# Side-chain substitutions in a minibinder against an Immunity protein 30 domain

The target was the Immunity protein 30 domain-containing protein from Burkholderiaceae.

Target sequence: MKINSAMKLQLKEAKFDQILEPSLKAIADAGFEERDDCHLLRALLALAKDARKATFCDCAAYECFVNSVHVEDYENKMPLMQAIRFVMRILTDWNTSTPQQILIAIISADELSVVVKFHVKRQTEQWLSENIEAYDDPVMSIESTEDIPTVLAASLT

Starting binder sequence: MSRKLRIIAKDVIREIKETKFKENIKGLYLNYLNGFYGDLSDFPEEEVEEAKKIIEEKFKEVV

Predicted complex (target, then binder):
């Protein structure tokens, strides 16, 4: 897991909500579709139907564009906790359906929004810079091979 | 500029800041500016053009 200090501060103030919003659950339940070797969330691909892999440099960029959710549109009081629950659900489902590939979830926040993105881990493809502390705004990334409760508890100590 | 257009422009600027790789930013430019965000016909043309200019200037800074 990669996480900057700004995100650690926001997570320390987070309150636990145990229910994933039904609309976010519906996105997770629709699952992924493979297109041009890229993995796209079916529910979000319908909204970005004119986007094509050819306009992006690689699958990670295409996946990050399509697989992008503004969590505040679904939960405006505590969008960060909903984002984490949504990521846990997507990565759990991914490990069941596609265990041979690692999915990366990216959570970023500012004063107005909490955005989640998903892309498959590939050796030569990057969305986030390796220097996570260089970001001024809260940001984190999680790999599908990680135990999210464990890595979050370790990072918040 | 209307609140919706300000939110769209801010979202594009966030995406540019989030990925620091020029080739990713080029993909964002092609997909955001060339007509992705919903129906904009309810906004004054001047405000839409101002938002597009702000986004274009930001992309020029990083490309």
């Amino acid at each position: 897991m990669k996480i900057n200090s700004a995100m650690k501060l926001q997570l320390k103030e987070a309150k636990f909500d145990q229910i994933l919003e039904p609309s976010l659950k519906a996105i997770a339940d629709a699952g992924f579709e493979e297109r041009d070797d890229c993995h796209l969330l079916r529910a979000l691909l319908a909204l970005a139907k004119d986007a094509r892999k050819a306009t992006f440099c690689d699958c990670a960029a295409y996946e990050c564009f399509v697989n992008s959710v503004h969590v505040e549109d679904y939960e405006n009081k505590m969008p960060l906790m909903q984002a984490i629950r949504f990521v846990m659900r997507i990565l759990t489902d991914w490990n069941t359906s596609t265990p041979q590939q690692i999915l990366i979830a990216i959570i970023s926040a500012d004063e107005l929004s909490v955005v989640v993105k998903f892309h498959v881990k590939r050796q030569t493809e990057q969305w986030l810079s390796e220097n996570i502390e260089a970001y001024d705004d809260p940001v984190m990334s999680i790999e599908s091979t990680e135990d999210i409760p464990t890595v979050l508890a370790a990072s918040l100590t | 500029m209307s609140r919706k257009l300000r939110i769209i422009a801010k979202d594009v600027i966030r995406e540019i800041k989030e990925t620091k790789f020029k080739e990713n930013i080029k993909g964002l430019y092609l997909n955001y500016l060339n007509g992705f965000y919903g129906d904009l016909s309810d906004f004054p043309e001047e405000e839409v053009e101002e938002a597009k200019k702000i986004i274009e200037e930001k992309f020029k800074e990083v490309v």

All structures and effects on binding described here were computed rather than measured.

## The first helix and its adjoining loop

The first step made Glu15Asp/Leu30Glu, one substitution in each of the binder's first two helices, and the variant ranked higher than the starting design. Aspartate keeps the negative charge of glutamate on a side chain one carbon shorter. Binder Asp15 preserved the salt bridge to target Lys117 and also rested against target Trp127, while position 30 only grazed target Thr55 before and after.

Nearby, binder Lys20 left target Tyr135 and formed hydrogen bonds with target Gln126 and the Trp127 backbone, although binder Thr19 and Phe21 each gave up an interaction with that tryptophan. Neither substitution could be credited alone. Both were carried into the baseline, the best design so far, against which the next variant was compared.

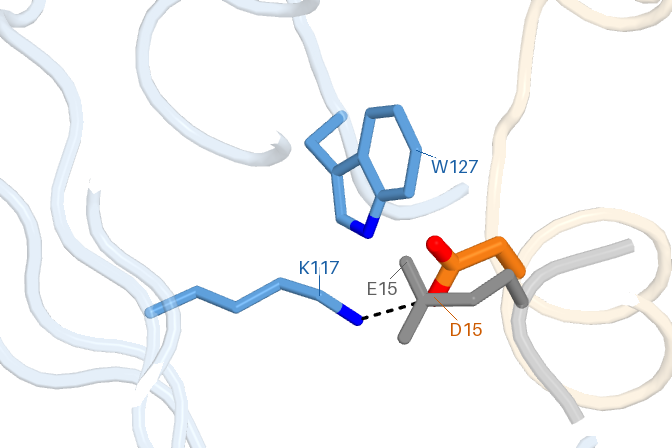
Glu15Asp beside target Lys117 and Trp127, with the old side chain in gray, the new one in orange and target residues in blue. Each close-up shows one of several predicted models, with close polar atoms joined by dashes; the text counts only contacts that most of the models share.

Glu18Tyr/Gly27His was predicted to weaken binding. In the baseline, binder Glu18 reached from the first helix to form a salt bridge with target Lys117 and hydrogen bonds with target Ser108 and Trp127. Binder Gly27, in the second helix, scarcely met target Thr55 and Phe56. The variant could not be placed reliably on the target. Exchanging the carboxylate for a bulky neutral ring was a plausible cause, though the histidine may have contributed.

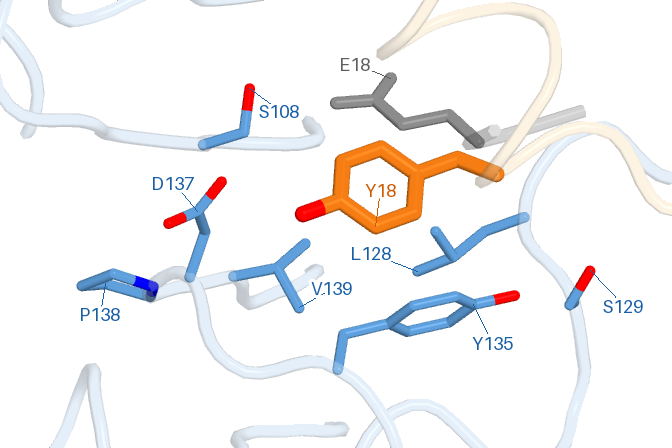
Glu18Tyr among target residues including Ser108, Leu128 and Tyr135.

The next step, Glu18Lys/Asn24Glu, ranked lower than the baseline. It reversed the charge facing target Lys117 and put an acid in the second helix, where binder Asn24 had lain against target Ala61. Repulsion between the two lysines would be a reasonable explanation, but there was no dependable model of the complex to confirm it.

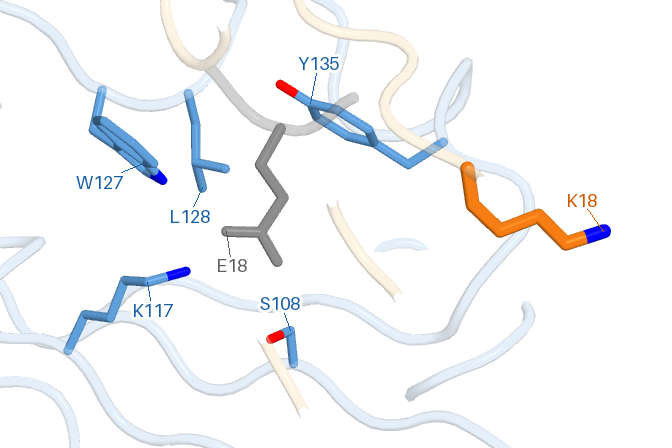
Glu18Lys, with the variant laid onto the baseline pose, near target Ser108, Lys117 and Trp127.

Arg14Met/Glu18Asp was strongly disfavored by the calculation. Methionine removed the positive charge of binder Arg14, a first-helix residue that had leaned on target Val115, while aspartate shortened the acid at position 18. The binding geometry became uncertain, and this pair alone could not show which change mattered.

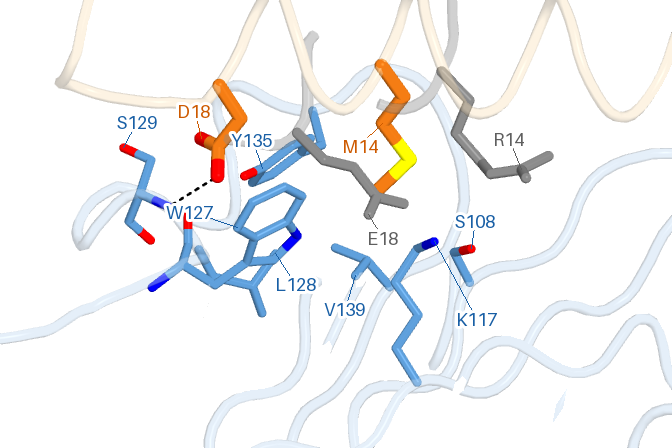
Arg14Met/Glu18Asp with target residues including Ser108, Lys117, Trp127 and Tyr135.

Glu18Asp was then made alone, and it ranked far lower than the baseline. Again no reliable pose emerged, so keeping the negative charge was not enough. The full length of glutamate was probably needed to reach target Ser108, Lys117 and Trp127 together. The same shortening had been accommodated at binder position 15, showing that whether a substitution is conservative depends on its surroundings.

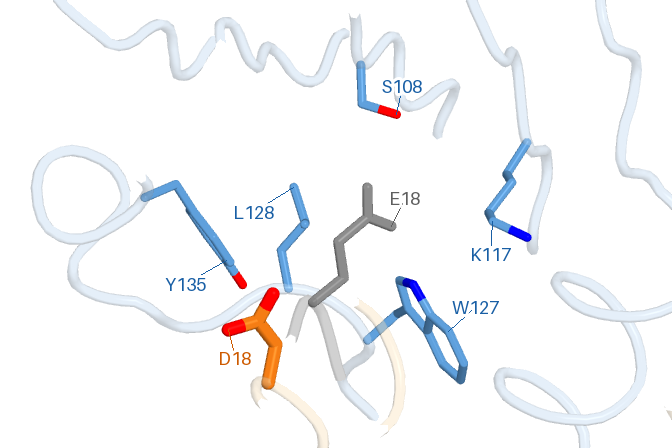
Glu18Asp near target Ser108, Lys117, Trp127, Leu128 and Tyr135.

Lys20Ser, in the loop after the first helix, left the ranking essentially unchanged. The lysine's hydrogen bond to target Gln126 and salt bridge to target Glu130 gave way to hydrogen bonds from serine to the backbone of target Trp127 and Leu128. The main-chain bond to target Trp127 and packing against target Ser129 survived, while binder Asn31 lost its hydrogen bond to target Thr55. One set of polar contacts apparently compensated for another, and the baseline kept its lysine.

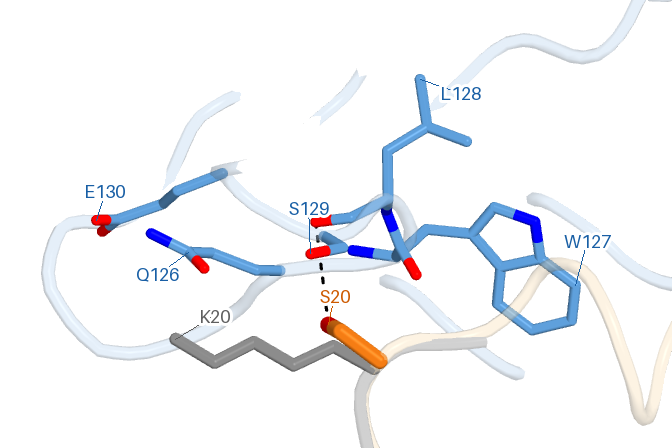
Lys20Ser alongside the target loop from Gln126 to Glu130.

## The second helix and the contacts around target Phe65

With Lys10Met/Asn31Ala, the design was expected to be a much stronger binder. Binder Lys10 had formed salt bridges with target Asp110 and Glu111, whereas methionine found no lasting partner. In the second helix, binder Asn31 had hydrogen-bonded to target Thr55 and touched target Phe56 and Phe65, and alanine kept only the Phe56 contact.

The gains appeared elsewhere. Binder Lys17 formed a salt bridge with target Asp137, and binder Tyr37 replaced Tyr32 against target Phe65. A small nonpolar residue beside the target's aromatic rings may have let the binder settle differently, although the effect of Met10 was not separated from it. Both substitutions entered the baseline.

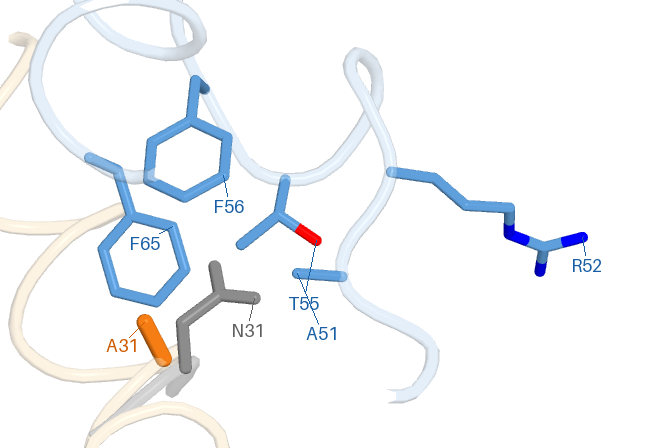
Asn31Ala with target residues including Thr55, Phe56 and Phe65.

The calculation disfavored Arg14Ser/Tyr37Lys. Binder Arg14 had been making a salt bridge to target Asp110, a hydrogen bond to target Ser113 and a contact with target Val115, none of which serine retained. In the loop after the second helix, binder Lys37 still lay against target Phe65 and added a hydrogen bond to its backbone. A flexible chain may be a poorer partner for phenylalanine than an aromatic ring, but the paired change left the cause open.

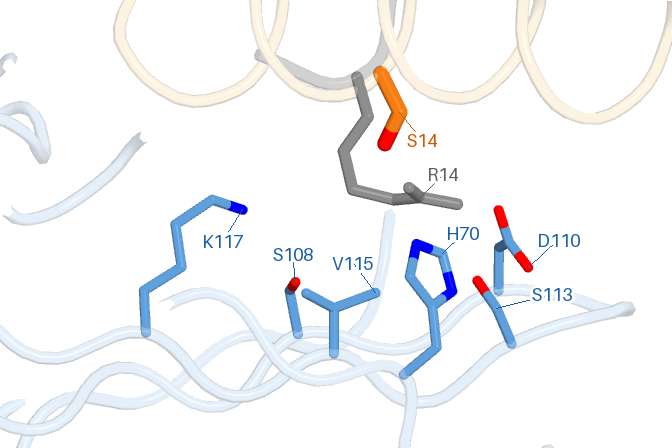
Arg14Ser near target residues including Asp110, Ser113 and Val115.

Asn24Tyr/Ala31Ile was predicted to weaken binding greatly. Both substitutions enlarged second-helix residues already touching the target, binder Asn24 at target Cys57 and binder Ala31 at target Phe56. The model gave no trustworthy arrangement for the pair. Crowding along this face of the helix was a possible reason, at either position or both.

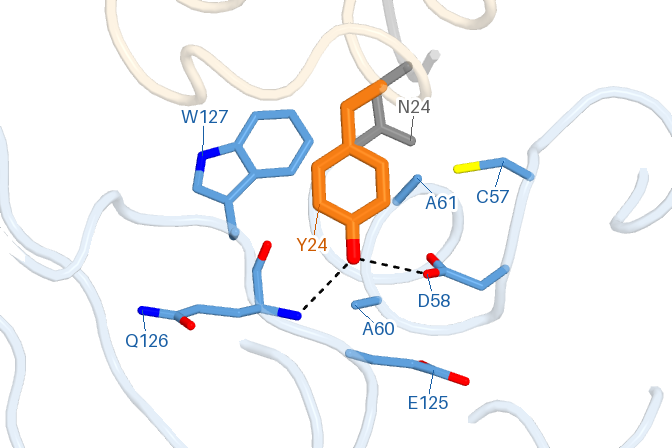
Asn24Tyr amid target residues including Cys57, Ala61, Gln126 and Trp127.

The single substitution Tyr37Thr ranked far lower. The short threonine did not maintain the tyrosine's contact with target Phe65, which met binder Ala31 and Tyr32 instead. Binder Phe36 also came away from target Asp50 and Ala51, and binder Lys17 lost its salt bridge to target Asp137. The large ring at position 37 may therefore have helped to seat the binder beyond its own contact site.

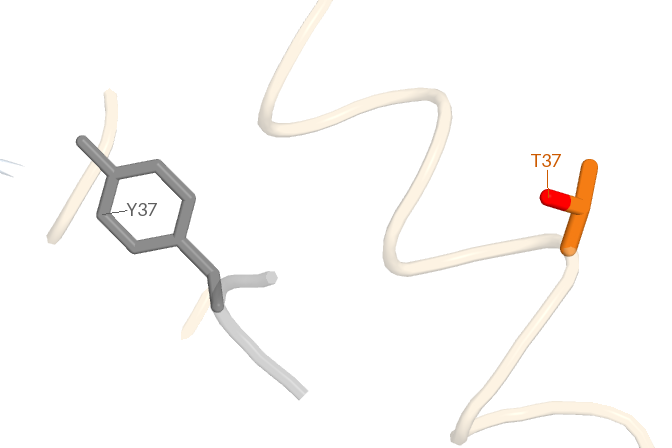
Tyr37Thr, with the old binder laid onto the new pose and no target residue close enough to be drawn.

## Around target Trp127 and the edges of the interface

Arg14Gln/Asp15Tyr gave a design expected to be a much weaker binder. Glutamine traded the arginine's contacts for hydrogen bonds to target Ser108 and Lys117. Tyrosine lay against target Phe65, Lys117 and Trp127 and hydrogen-bonded to target Ser68 and the Phe65 backbone. However, the salt bridge from position 15 to target Lys117 disappeared, as did the bonds from binder Lys20 to target Gln126 and Trp127. The new contacts may have been poor compensation for a lost charge pair and a disturbed loop.

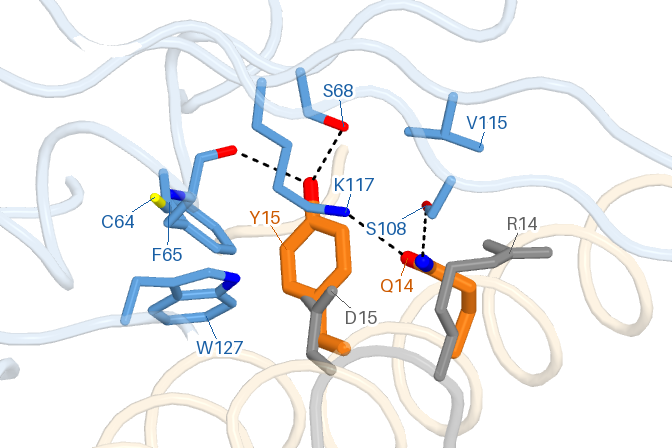
Arg14Gln/Asp15Tyr with target residues including Phe65, Ser68, Ser108, Lys117 and Trp127.

The following step, Asp15Glu/Thr19Met, was heavily disfavored by the calculation. It lengthened two first-helix side chains that both rested on target Trp127, and the binder's placement became uncertain. Glutamate at position 15 had paired with target Lys117 in the starting design, which cast some suspicion on methionine, or on fitting both longer chains beside the same ring.

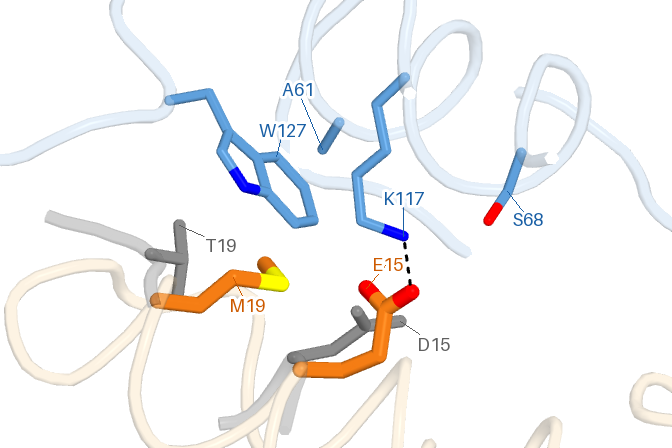
Asp15Glu/Thr19Met near target Ala61, Ser68, Lys117 and Trp127.

Asn24Ser ranked lower than the baseline. Asparagine had sat against target Cys57, whereas the smaller serine only skimmed target Cys57, Ala61, Gln126 and Trp127. Binder Glu23 took up contact with the cysteine, and binder Lys20 lost its hold on target Gln126. Serine was probably too short to fill this space, despite remaining polar and neutral.

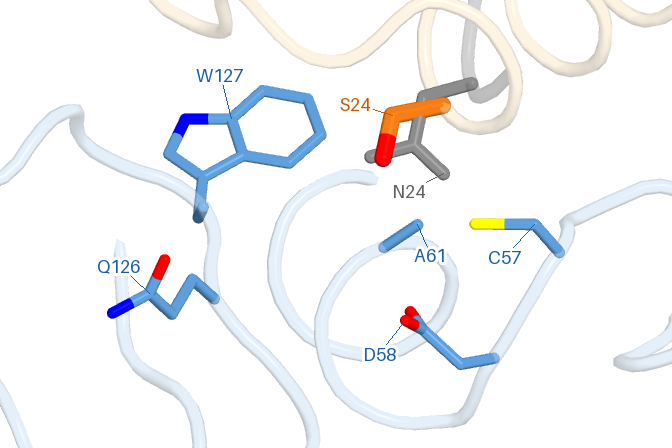
Asn24Ser among target Cys57, Asp58, Ala61, Gln126 and Trp127.

For Asp39Tyr, in the loop beyond the second helix, the prediction was much weaker binding. Neither residue made a persistent contact with the target, so direct interactions did not explain the result. As with Tyr37Thr, binder Phe36 left target Asp50 and Ala51, and binder Lys17 parted from target Asp137. This suggested an indirect effect on the loop's shape or the binder's orientation.

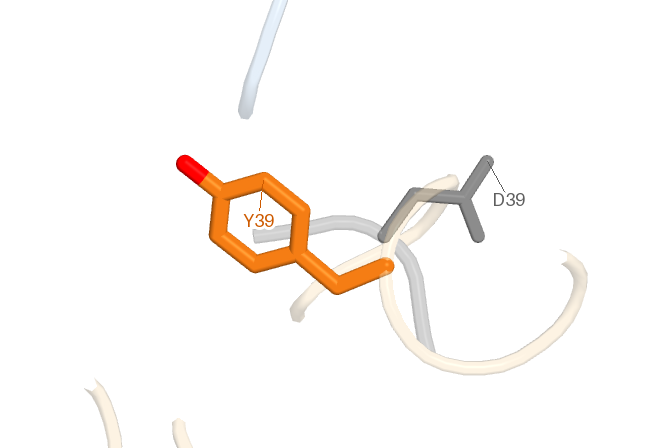
Asp39Tyr, with the old binder superimposed on the new pose and no target residue near enough to appear.

Arg14Ala was predicted to strengthen binding. Alanine gave up the arginine's interactions with target Asp110, Ser113 and Val115 and made no stable ones of its own. Binder Asp11 also left target His70, and binder Asp15 stopped touching target Trp127. In exchange, binder Glu18 packed against target Lys117, binder Thr19 hydrogen-bonded to the backbone of target Trp127, and binder Lys20 met target Tyr135.

Removing the long side chain may have let the end of the first helix sit more favorably, and alanine also suits helical structure. Because the arginine proved dispensable, the earlier losses with methionine, serine and glutamine here may have owed more to their accompanying substitutions. Arg14Ala joined the baseline.

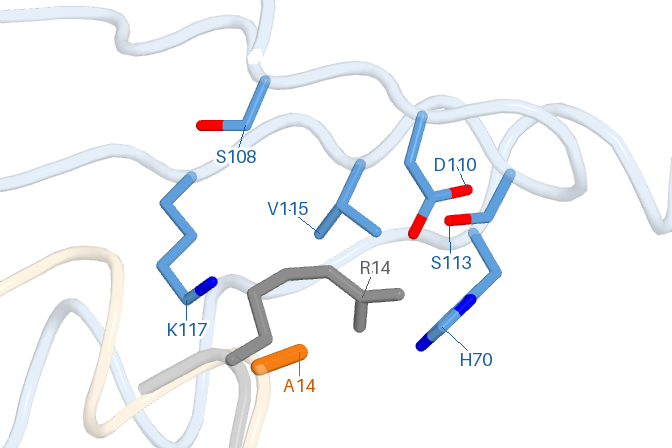
Arg14Ala beside target residues including His70, Asp110, Ser113 and Val115.

## The salt bridges and aromatic contacts

Asp15His/Lys17Thr ranked far below the new baseline. It replaced the binder's side of two salt bridges, from binder Asp15 to target Lys117 and from binder Lys17 to target Asp137. No convincing pose was obtained. Loss of charge complementarity along the first helix was a likely explanation, though the share of each bridge remained unknown.

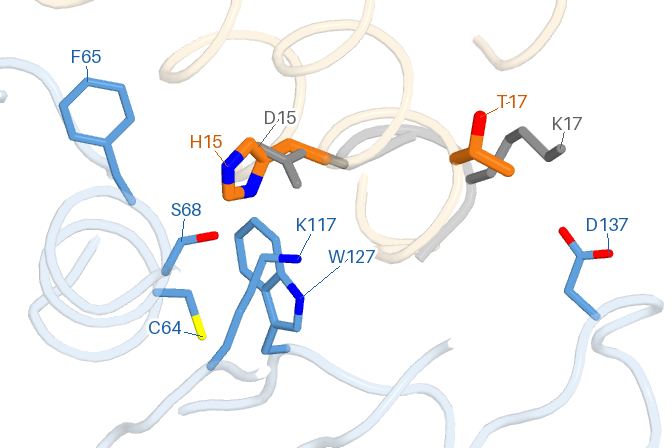
Asp15His/Lys17Thr with target residues including Lys117, Trp127 and Asp137.

The calculation strongly disfavored Asp15Ile/Ala31Ser. Isoleucine offered no charge to target Lys117, and serine introduced a hydroxyl where binder Ala31 now lay against target Phe56 and Phe65. Each change plausibly mismatched its surroundings, one nonpolar beside a charge and the other polar beside aromatic rings. The modelled complex was too uncertain to distinguish between them.

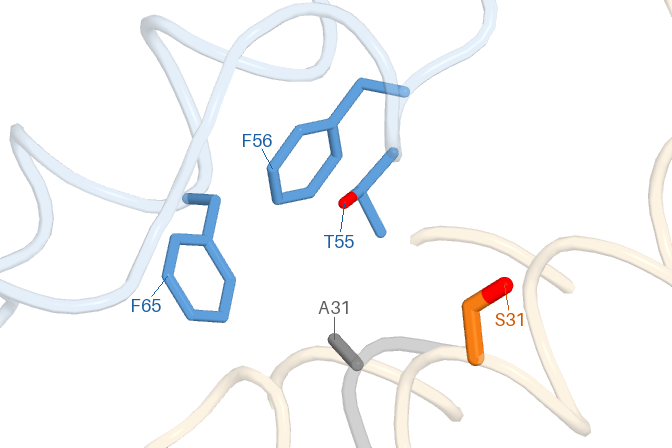
Ala31Ser next to target Thr55, Phe56 and Phe65.

Phe21Asp/Asn24Glu was expected to make a far weaker binder. Binder Phe21, in the loop between the helices, had spread its ring along target Gln126 through Ser129, and aspartate held none of these contacts. Binder Asn24 had been touching target Trp127 and hydrogen-bonding to the backbone of target Gln126. Glutamate lay instead against target Cys57 and Ala61, close to the negative charge of target Asp58. Lost packing and charge repulsion could both have contributed.

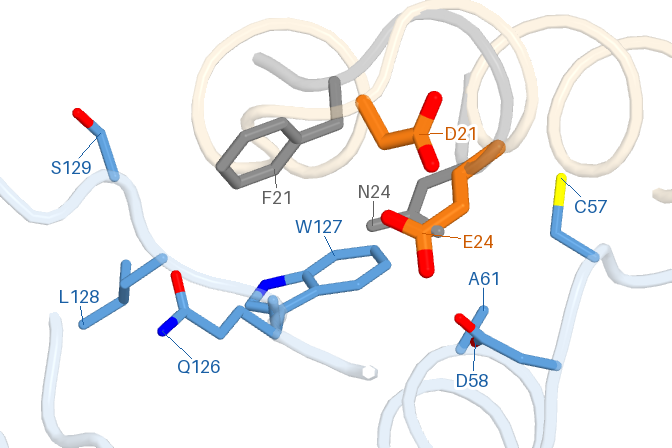
Phe21Asp/Asn24Glu near target Cys57, Asp58, Ala61 and the loop from Gln126 to Ser129.

Asn24Ile/Phe36Ile ranked much lower. Binder Ile24 touched target Cys57 and Trp127, but its side chain could not supply the hydrogen bond to the backbone of target Gln126. Binder Ile36 kept the phenylalanine's contacts with target Asp50, Ala51 and Phe65 but no longer reached target Thr55, and binder Ala31 lost contact with target Phe56. Hydrophobic character alone seemed insufficient to replace the amide, the broad ring, or both.

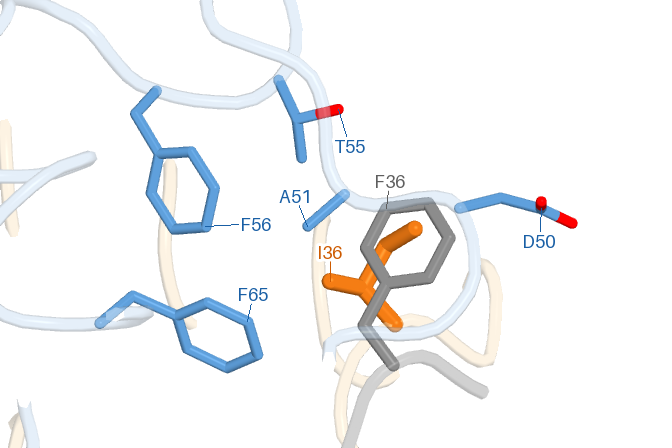
Phe36Ile among target Asp50, Ala51, Thr55, Phe56 and Phe65.

## The interface as a whole

The best design overall carried Lys10Met/Arg14Ala/Glu15Asp/Leu30Glu/Asn31Ala. It ranked far higher than the starting binder, and its interface was predicted with confidence.

Final binder sequence: MSRKLRIIAMDVIADIKETKFKENIKGLYEAYLNGFYGDLSDFPEEEVEEAKKIIEEKFKEVV

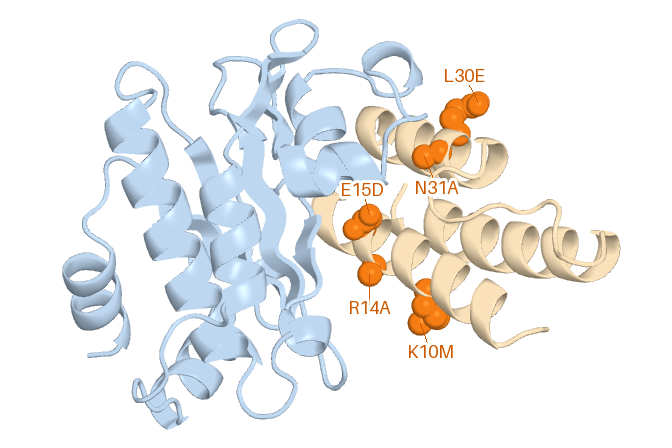
The final complex, with the target in pale blue, the binder in pale orange and side chains that differ from the start as orange spheres.

The predictions favored a binder organized around target Lys117 and Trp127. The clearest requirement was glutamate at binder position 18, where even aspartate was strongly disfavored. Binder Asp15 supplied another acid for target Lys117, and binder Lys17 paired with target Asp137, although both were varied only in double substitutions. Binder Thr19, Phe21, Asn24 and Leu28 gathered around the target tryptophan, with asparagine preferred over serine at position 24.

Near target Phe56 and Phe65, the favored designs combined a small alanine at binder position 31 with aromatic rings at 36 and 37, the evidence being most direct for Tyr37. Binder Asp39 was better retained than replaced by tyrosine, despite lacking a steady contact. By contrast, position 20 accepted serine, position 14 did better with alanine than arginine, and salt bridges to target Asp110 and Glu111 were dispensable.

The predictions argued against shortening binder Glu18 or Asn24 and against exchanging the ring of Tyr37 for a short side chain. With the caution due to paired substitutions, they also disfavored removing the acids facing target Lys117, giving up the binder's rings at 21 and 36, adding bulk at 24 and 31, and placing a negative charge beside target Asp58.